Designing a minibinder against an abortive infection protein-like domain

The target is a Hyphomicrobiales protein with an abortive infection protein-like C-terminal domain, and the sequence may cover only part of it. The site is a largely helical surface with adjoining loops, mixing nonpolar and charged side chains.

Target sequence: MLVQHGNATWVFDTIELASRQMDDSDKEALRQKVNQIFELHDCPWRLSDGEFFKLDGDFIGARLATTAHDALTANRFAGAGDEFAKARQYLGAGDVREAIFYSGHSFESVMKVLTGLDHANGDKLIKELAQQGFFDDLPEAVRNGFTDQVLKALPFLRNKLGGHGQGAAVVNIPTVYGDLAIQIAAAFHNFLISKHLERSPPPPPEPLREPAARELADEIPF

Starting binder, 66 residues in three helices: SEFTPEQQKALEEFKELIEKLDFKESDKERAIRGFKIAQNDEYAEMFLEAIKVASDIKLERSRENQ

Computed backbone of the complex, before any changes:
């Protein structure tokens, strides 16, 4: 622990010592407030489970996550874009549970737009994507495994790690699982938007037009 | 390097906050020495704010146990 933090490790050690003397509710208050302070100062360290961990700053700003945010914004997924941005902000603040929650919520929001089912749960949304043919380009033998084992990975993480009613066994979630949830969500956003665009070919080229409007022009309200 | 008046004030505030924590004297001395080293660090104010949070929590706990 100590040597890994460099010249400032004494302050981390002091806070960890204080945490060891606190009960679970006081430890949680300390974690939330210390992590908020560290976020405000752009410090890449967060307190979790009585120990400091370094966030991977490159992971939060990773090209994949930036690409997913831009794609959501450009393609009529503003609600999902807002939720994805919240997930990234919560991870930066050290709130791993909320980061996982909003990652999963953004995935559901994309699927709601794509399927037209505003009130379905994640399992029904994934099933509806398959029924609409989103995955018909996979071999038939693979399709059920893809929906059941790949696409359900993020709902699983949200349900087990991102819920508000978690028990004592899941009180402190390591930051890397928040990173994982955000990266899975980013991959799913990029993938689903690509599938959507393939199914909605762009309009024929027109001379001297703004590109973004043309690429979004296939929306049919009915 | 010598401390500016602002750094010296921050050090005295840190010492007061550390006294409110229930530490061995050797742990207090180590914390104070470390804060002196960190005074020229870009994160010195962050550290002071963080230890204040810990101190305030301990004080609130002490009052509840009385």
């Amino acid at each position: 622990m100590l040597v890994q933090h460099g010249n400032a490790t004494w302050v981390f050690d002091t806070i960890e010592l204080a945490s060891r003397q606190m009960d679970d509710s006081d430890k949680e208050a300390l974690r939330q407030k210390v992590n908020q302070i560290f976020e405000l100062h752009d410090c890449p360290w967060r307190l979790s489970d009585g120990e400091f961990f370094k966030l991977d700053g490159d992971f939060i700003g990773a090209r994949l996550a930036t690409t997913a945010h831009d794609a959501l914004t450009a393609n009529r997924f503003a609600g999902a874009g807002d939720e994805f941005a919240k997930a990234r902000q919560y991870l930066g603040a050290g709130d791993v549970r909320e980061a996982i929650f909003y990652s999963g919520h953004s995935f559901e929001s994309v699927m709601k737009v794509l399927t037209g089912l505003d009130h379905a749960n994640g399992d029904k949304l994934i099933k509806e994507l398959a029924q609409q043919g989103f995955f018909d380009d996979l071999p038939e033998a693979v399709r059920n495994g893809f929906t059941d084992q790949v696409l359900k990975a993020l709902p699983f993480l949200r349900n087990k790690l991102g819920g508000h009613g978690q028990g004592a066994a899941v009180v402190n979630i390591p930051t890397v699982y928040g990173d994982l949830a955000i990266q899975i969500a980013a991959a799913f956003h990029n993938f689903l938007i690509s599938k959507h665009l393939e199914r909605s070919p762009p309009p024929p080229p027109e001379p001297l037009r703004e590109p973004a409007a043309r690429e979004l022009a296939d929306e049919i309200p009915f | 390097s010598e401390f500016t008046p602002e750094q010296q004030k921050a050090l005295e505030e840190f010492k007061e906050l550390i006294e409110k924590l229930d530490f061995k004297e050797s742990d207090k001395e180590r914390a104070i020495r470390g804060f002196k080293i960190a005074q020229n660090d870009e994160y010195a104010e962050m550290f002071l704010e963080a230890i204040k949070v810990a101190s305030d929590i301990k004080l609130e706990r002490s009052r509840e146990n009385q």

All structures and outcomes here are computed, and none is confirmed by experiment. Each step mutates the running best, initially the starting binder. Mutations made together share one outcome, so the reasons offered are inferences.

In this binder, Tyr43Phe + Ala50Gly is predicted to reduce binding sharply. Loop residue 43 loses its hydroxyl but keeps touching target Cys43 and adds Pro44. Position 50 only grazes the target either way, while binder Met46 loses target Ile37. Glycine may destabilize the third helix.

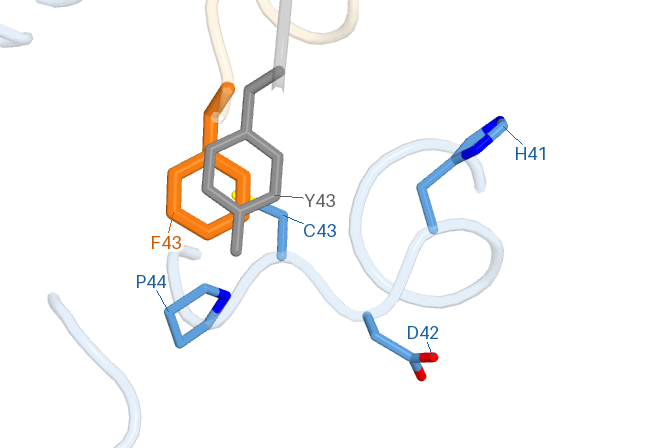
Tyr43Phe beside target His41, Asp42, Cys43 and Pro44, with the old side chain gray, the new one orange and target residues blue. Dashes in these pictures mark polar contacts in a single prediction; only those that persist from model to model count as bonds in the text.

Arg30Lys + Ala31Ile + Ala50Met is expected to lower affinity greatly. Met50 packs against target Ile15, Val34, Ile37 and Phe38, and Ile31 still meets target Thr14. However, Lys30 in the second helix loses arginine's salt bridge to target Asp13. That loss, or crowding where alanines sat, may outweigh the added packing.

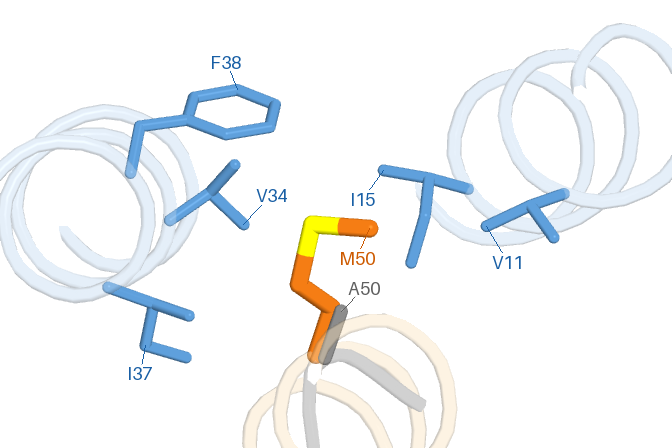
Ala50Met near target Ile15, Val34, Ile37 and Phe38, with the old binder overlaid on the new pose.

Introduced into the running best, Arg30Lys + Phe47Lys produces a large predicted loss in binding. The bridge to target Asp13 goes again, as does binder Arg61's bridge to target Asp23. Lys47, in the third helix, still lies against target Val11 and Phe12, but a charge probably suits this nonpolar patch less than a ring.

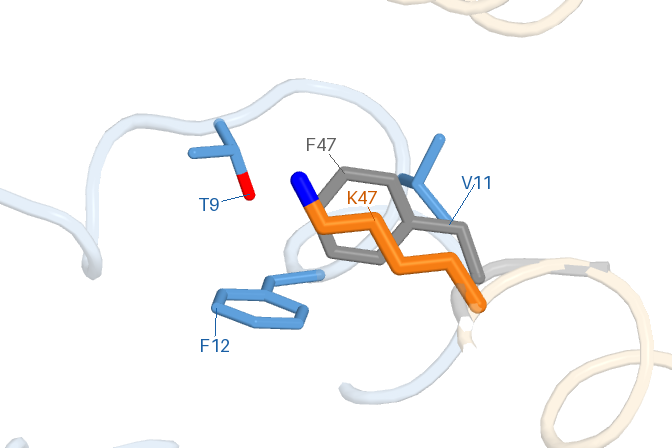
Phe47Lys near target Val11 and Phe12, with the old binder overlaid on the new pose.

Modelling of Ile18Gln + Ala38Ile + Met46Ile places it far below the running best. Gln18 gains a hydrogen bond to target Thr14, and Ile38 reaches target Val11. Ile46 keeps target Phe38 and His41 but drops Ile37 and Cys43, suggesting that a shorter, branched side chain cannot span this patch as methionine does.

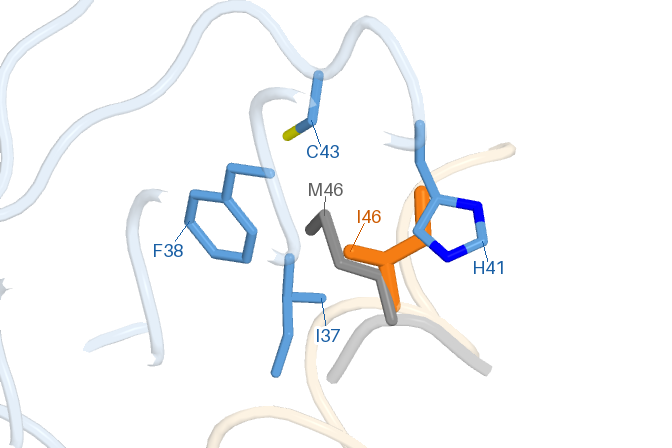
Met46Ile with target Ile37, Phe38, His41 and Cys43.

With Arg30Leu + Lys58Ala + Arg61Lys present, the binder's hold is predicted to loosen greatly. No reliable bound arrangement emerges. The original residues supplied salt bridges to target Asp13, Asp23 and Asp26 and a hydrogen bond to Gln21. Leucine and alanine cannot make such side-chain bonds, and lysine may replace arginine imperfectly.

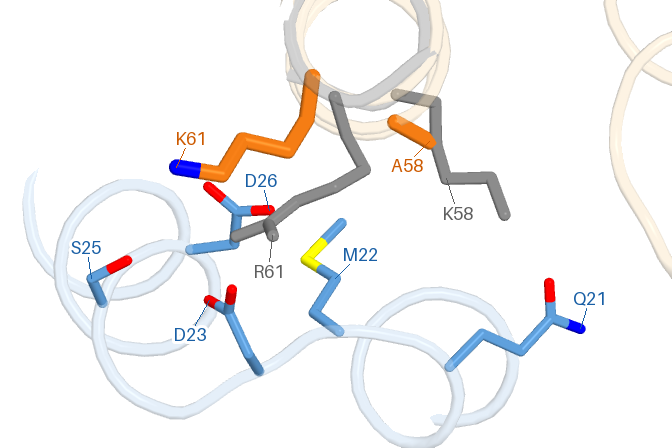
Arg61Lys and Lys58Ala near target Gln21, Asp23 and Asp26.

In this binder, Gly34Arg + Glu49Trp strongly reduces predicted binding. Where glycine only brushed target Trp10, Arg34 rests against it and pairs with Asp13. Trp49 touches target Ile37, as glutamate did. These contacts look favorable and do not explain the loss.

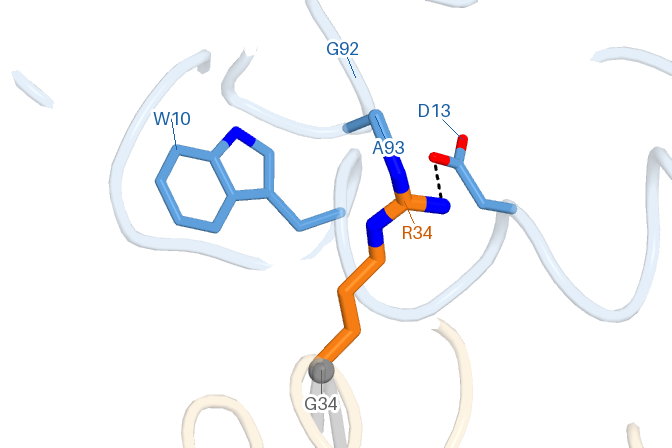
Gly34Arg near target Trp10 and Asp13, with the old binder overlaid on the new pose.

Met46Gln + Phe47Met + Arg61Glu is expected to lower affinity considerably. Gln46 gives up target Ile37 and Cys43, and Met47 gives up target Phe12. Glu61 replaces the salt bridges to target Asp23 and Asp26 with a negative charge near Asp26. Thinner packing and repulsion could both contribute.

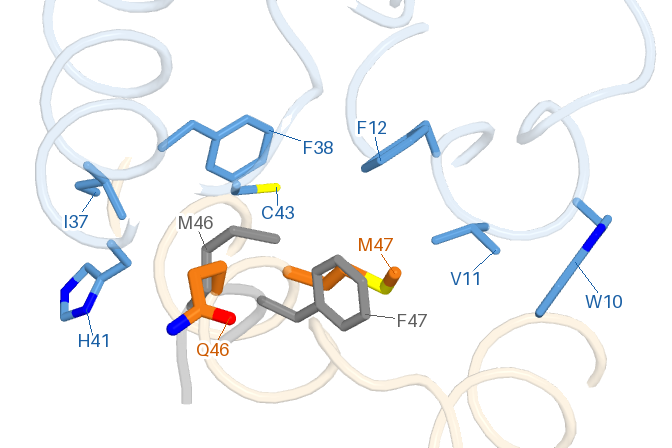
Phe47Met and Met46Gln near target Val11, Phe12, Ile37, Phe38, His41 and Cys43.

Introduced into the running best, Phe35Ser + Glu49Asp produces a large computed loss in binding. Position 35 has no stable target contact before or after, and Asp49 retains target Ile37. The contacts leave this unexplained, though Phe35 may support the binder's fold, and aspartate favors helices less than glutamate.

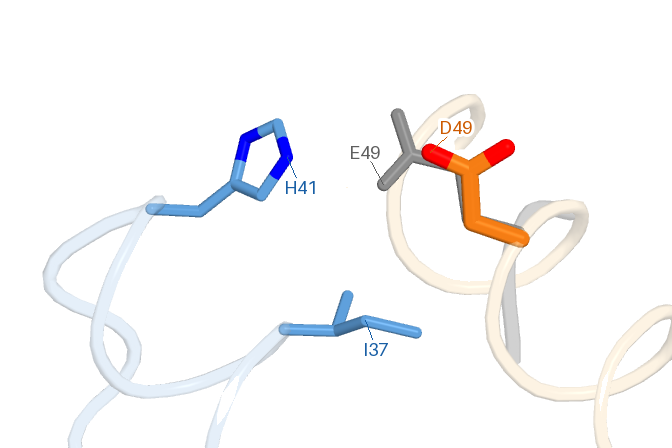
Glu49Asp near target Ile37 and His41, with the old binder overlaid on the new pose.

Modelling of Tyr43Val + Phe47Leu + Val53Thr places it below the running best. Leu47 preserves contact with target Val11 and Phe12, and Thr53 with target Lys33. Val43 no longer reaches target Cys43, so the loop may need a larger side chain.

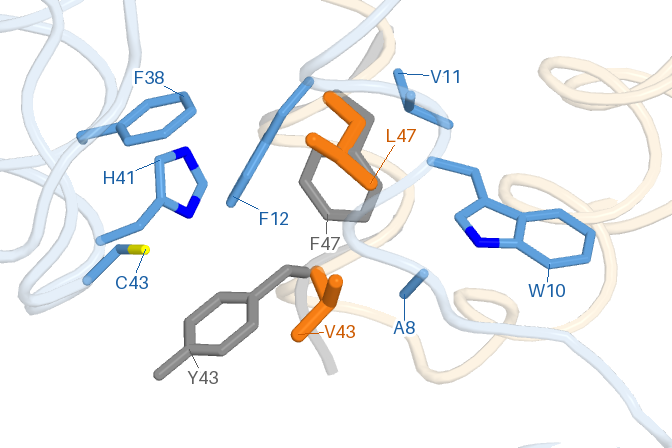
Phe47Leu and Tyr43Val near target Val11, Phe12 and Cys43.

With Phe35Gln + Phe47Gln present, the binder's hold is expected to loosen. Position 35 remains without a lasting target contact. Gln47 trades packing on target Val11 and Phe12 for a hydrogen bond to the Val11 backbone, and binder Tyr43 picks up both residues. This probably compensates incompletely for the missing rings.

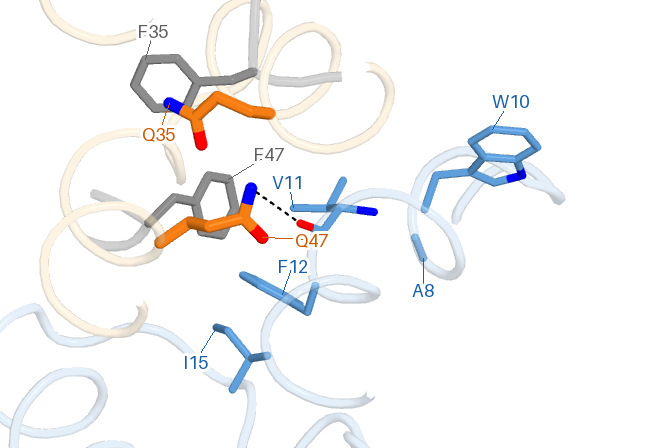
Phe47Gln and Phe35Gln near target Val11 and Phe12.

In this binder, Ala31Ser + Phe47Tyr is predicted to boost binding. Ser31 keeps alanine's contact with target Thr14 and adds a hydrogen bond with little extra bulk. Tyr47 remains aromatic, keeping target Val11 and exchanging Phe12 for Ala8. Binder Glu49 gains a hydrogen bond to target His41, while binder Lys58 loses its bond to target Gln21. Either mutation could be responsible, and both carry forward in the new running best.

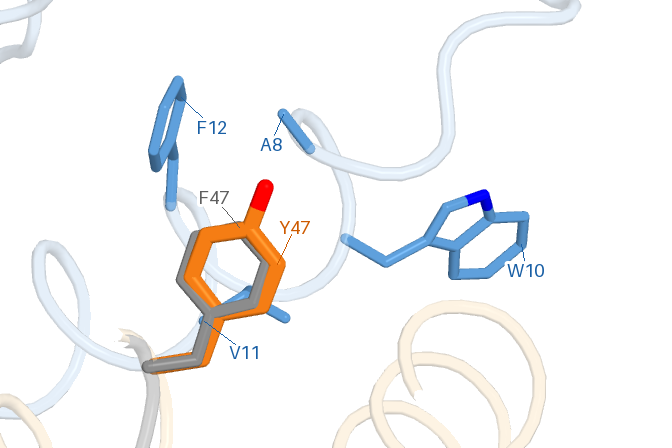
Phe47Tyr near target Ala8, Val11 and Phe12.

Leu21Asn + Ile37Ala + Tyr47Trp is expected to lower affinity substantially. Trp47 covers more surface, adding target Phe12 and Phe38. But Asn21 loses leucine's contact with target Ala18, Ala37 loses isoleucine's contacts with target Asn7 and Trp10, and binder Phe23 leaves target Thr14 and Leu17. These losses may outweigh the larger ring's gains.

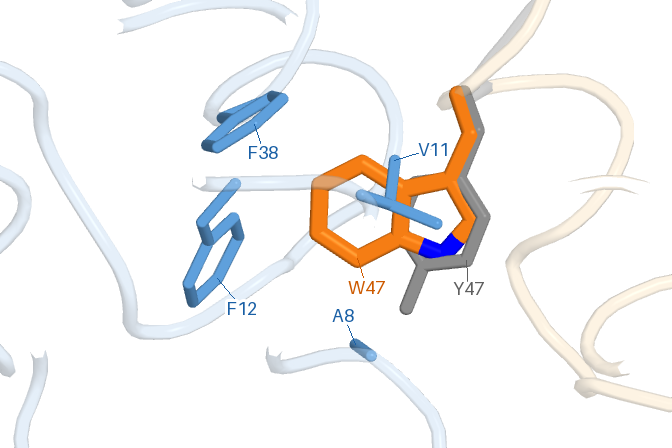
Tyr47Trp with target Ala8, Val11, Phe12 and Phe38.

Introduced into the running best, Phe23His + Tyr47His + Ile51Ala produces a large predicted loss in binding. The complex can no longer be modelled with confidence. Loop residue Phe23 had covered target Thr14, Leu17, Ala18 and Gln21, Tyr47 target Ala8 and Val11, and Ile51 target Thr14 and Ile15. Smaller or more polar replacements probably strip too much packing from this target helix.

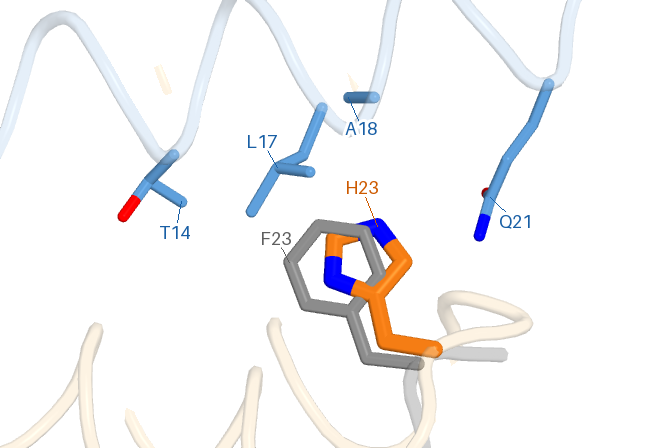
Phe23His near target Thr14, Leu17, Ala18 and Gln21, with the variant overlaid on the earlier design's pose.

Modelling of Phe14Trp + Arg33Glu + Phe35Tyr places it above the running best. In the first helix, Phe14 only skimmed target Thr14, whereas the larger Trp14 packs against both Val11 and Thr14. Glu33 newly meets target Trp10, as does binder Arg30, and Tyr35 grazes target Val11. Binder Ile51 loses target Thr14 and Ile15. Better coverage around target Trp10 and Val11 may explain the gain, and all three mutations carry forward.

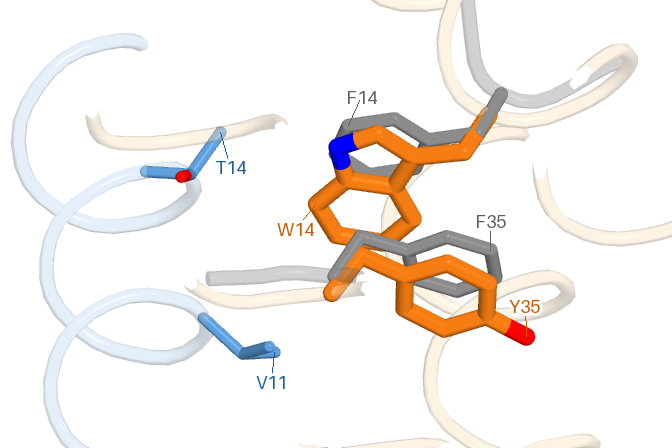
Phe14Trp and Phe35Tyr with target Val11 and Thr14.

With Tyr43Ile + Ala50Ser + Ala54Arg present, the binder's hold is predicted to loosen markedly. No dependable placement is found. Tyr43 had lain along target His41, Asp42 and Cys43, hydrogen bonding to the Asp42 backbone. Both alanines faced nonpolar target residues, including Val34 and Leu30, where a hydroxyl or a bulky charge may fit poorly.

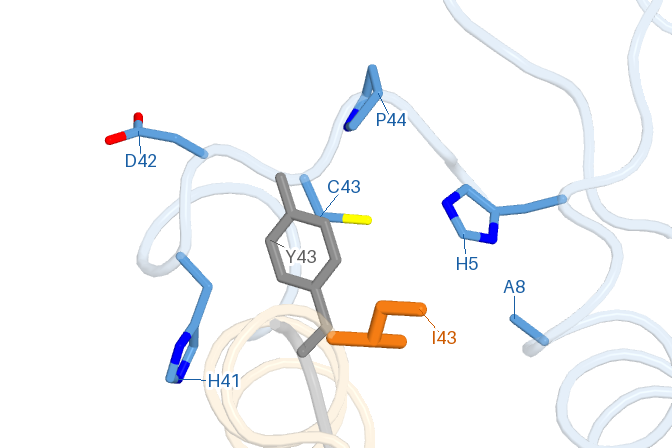
Tyr43Ile near target His41, Asp42 and Cys43, with the variant overlaid on the earlier design's pose.

The best design is the starting binder with Phe14Trp + Ala31Ser + Arg33Glu + Phe35Tyr + Phe47Tyr. Its predicted binding is far better than at the start, and its interface is modelled with confidence.

Final sequence: SEFTPEQQKALEEWKELIEKLDFKESDKERSIEGYKIAQNDEYAEMYLEAIKVASDIKLERSRENQ

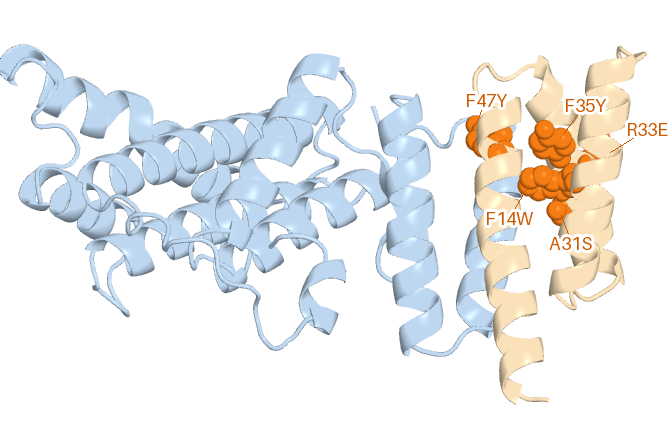
The final complex, with the target pale blue, the binder pale orange and side chains that differ from the start as orange spheres.

The predictions favor aromatic residues at binder positions 14, 23 and 47, covering the target helix from Ala8 to Gln21, supported by Leu21 and Ile37. They favor a small hydrogen-bonding Ser31 against target Thr14, and Arg30 and Glu33 beside target Trp10. Across the site, they favor Tyr43 along the target's His41 to Cys43 stretch, a long nonpolar Met46 over target Ile37 and Phe38, and Glu49 bonding to target His41. Nonpolar Val53 and Ile57 cover target Leu30, and positive Arg61 pairs with target Asp26.

Although no mutation is tested alone, the predictions argue against shrinking these side chains, putting a charge at 47 or an acid at 61, removing the ring at 35, or replacing the alanines at 50 and 54. Extra contacts alone do not ensure better predicted binding.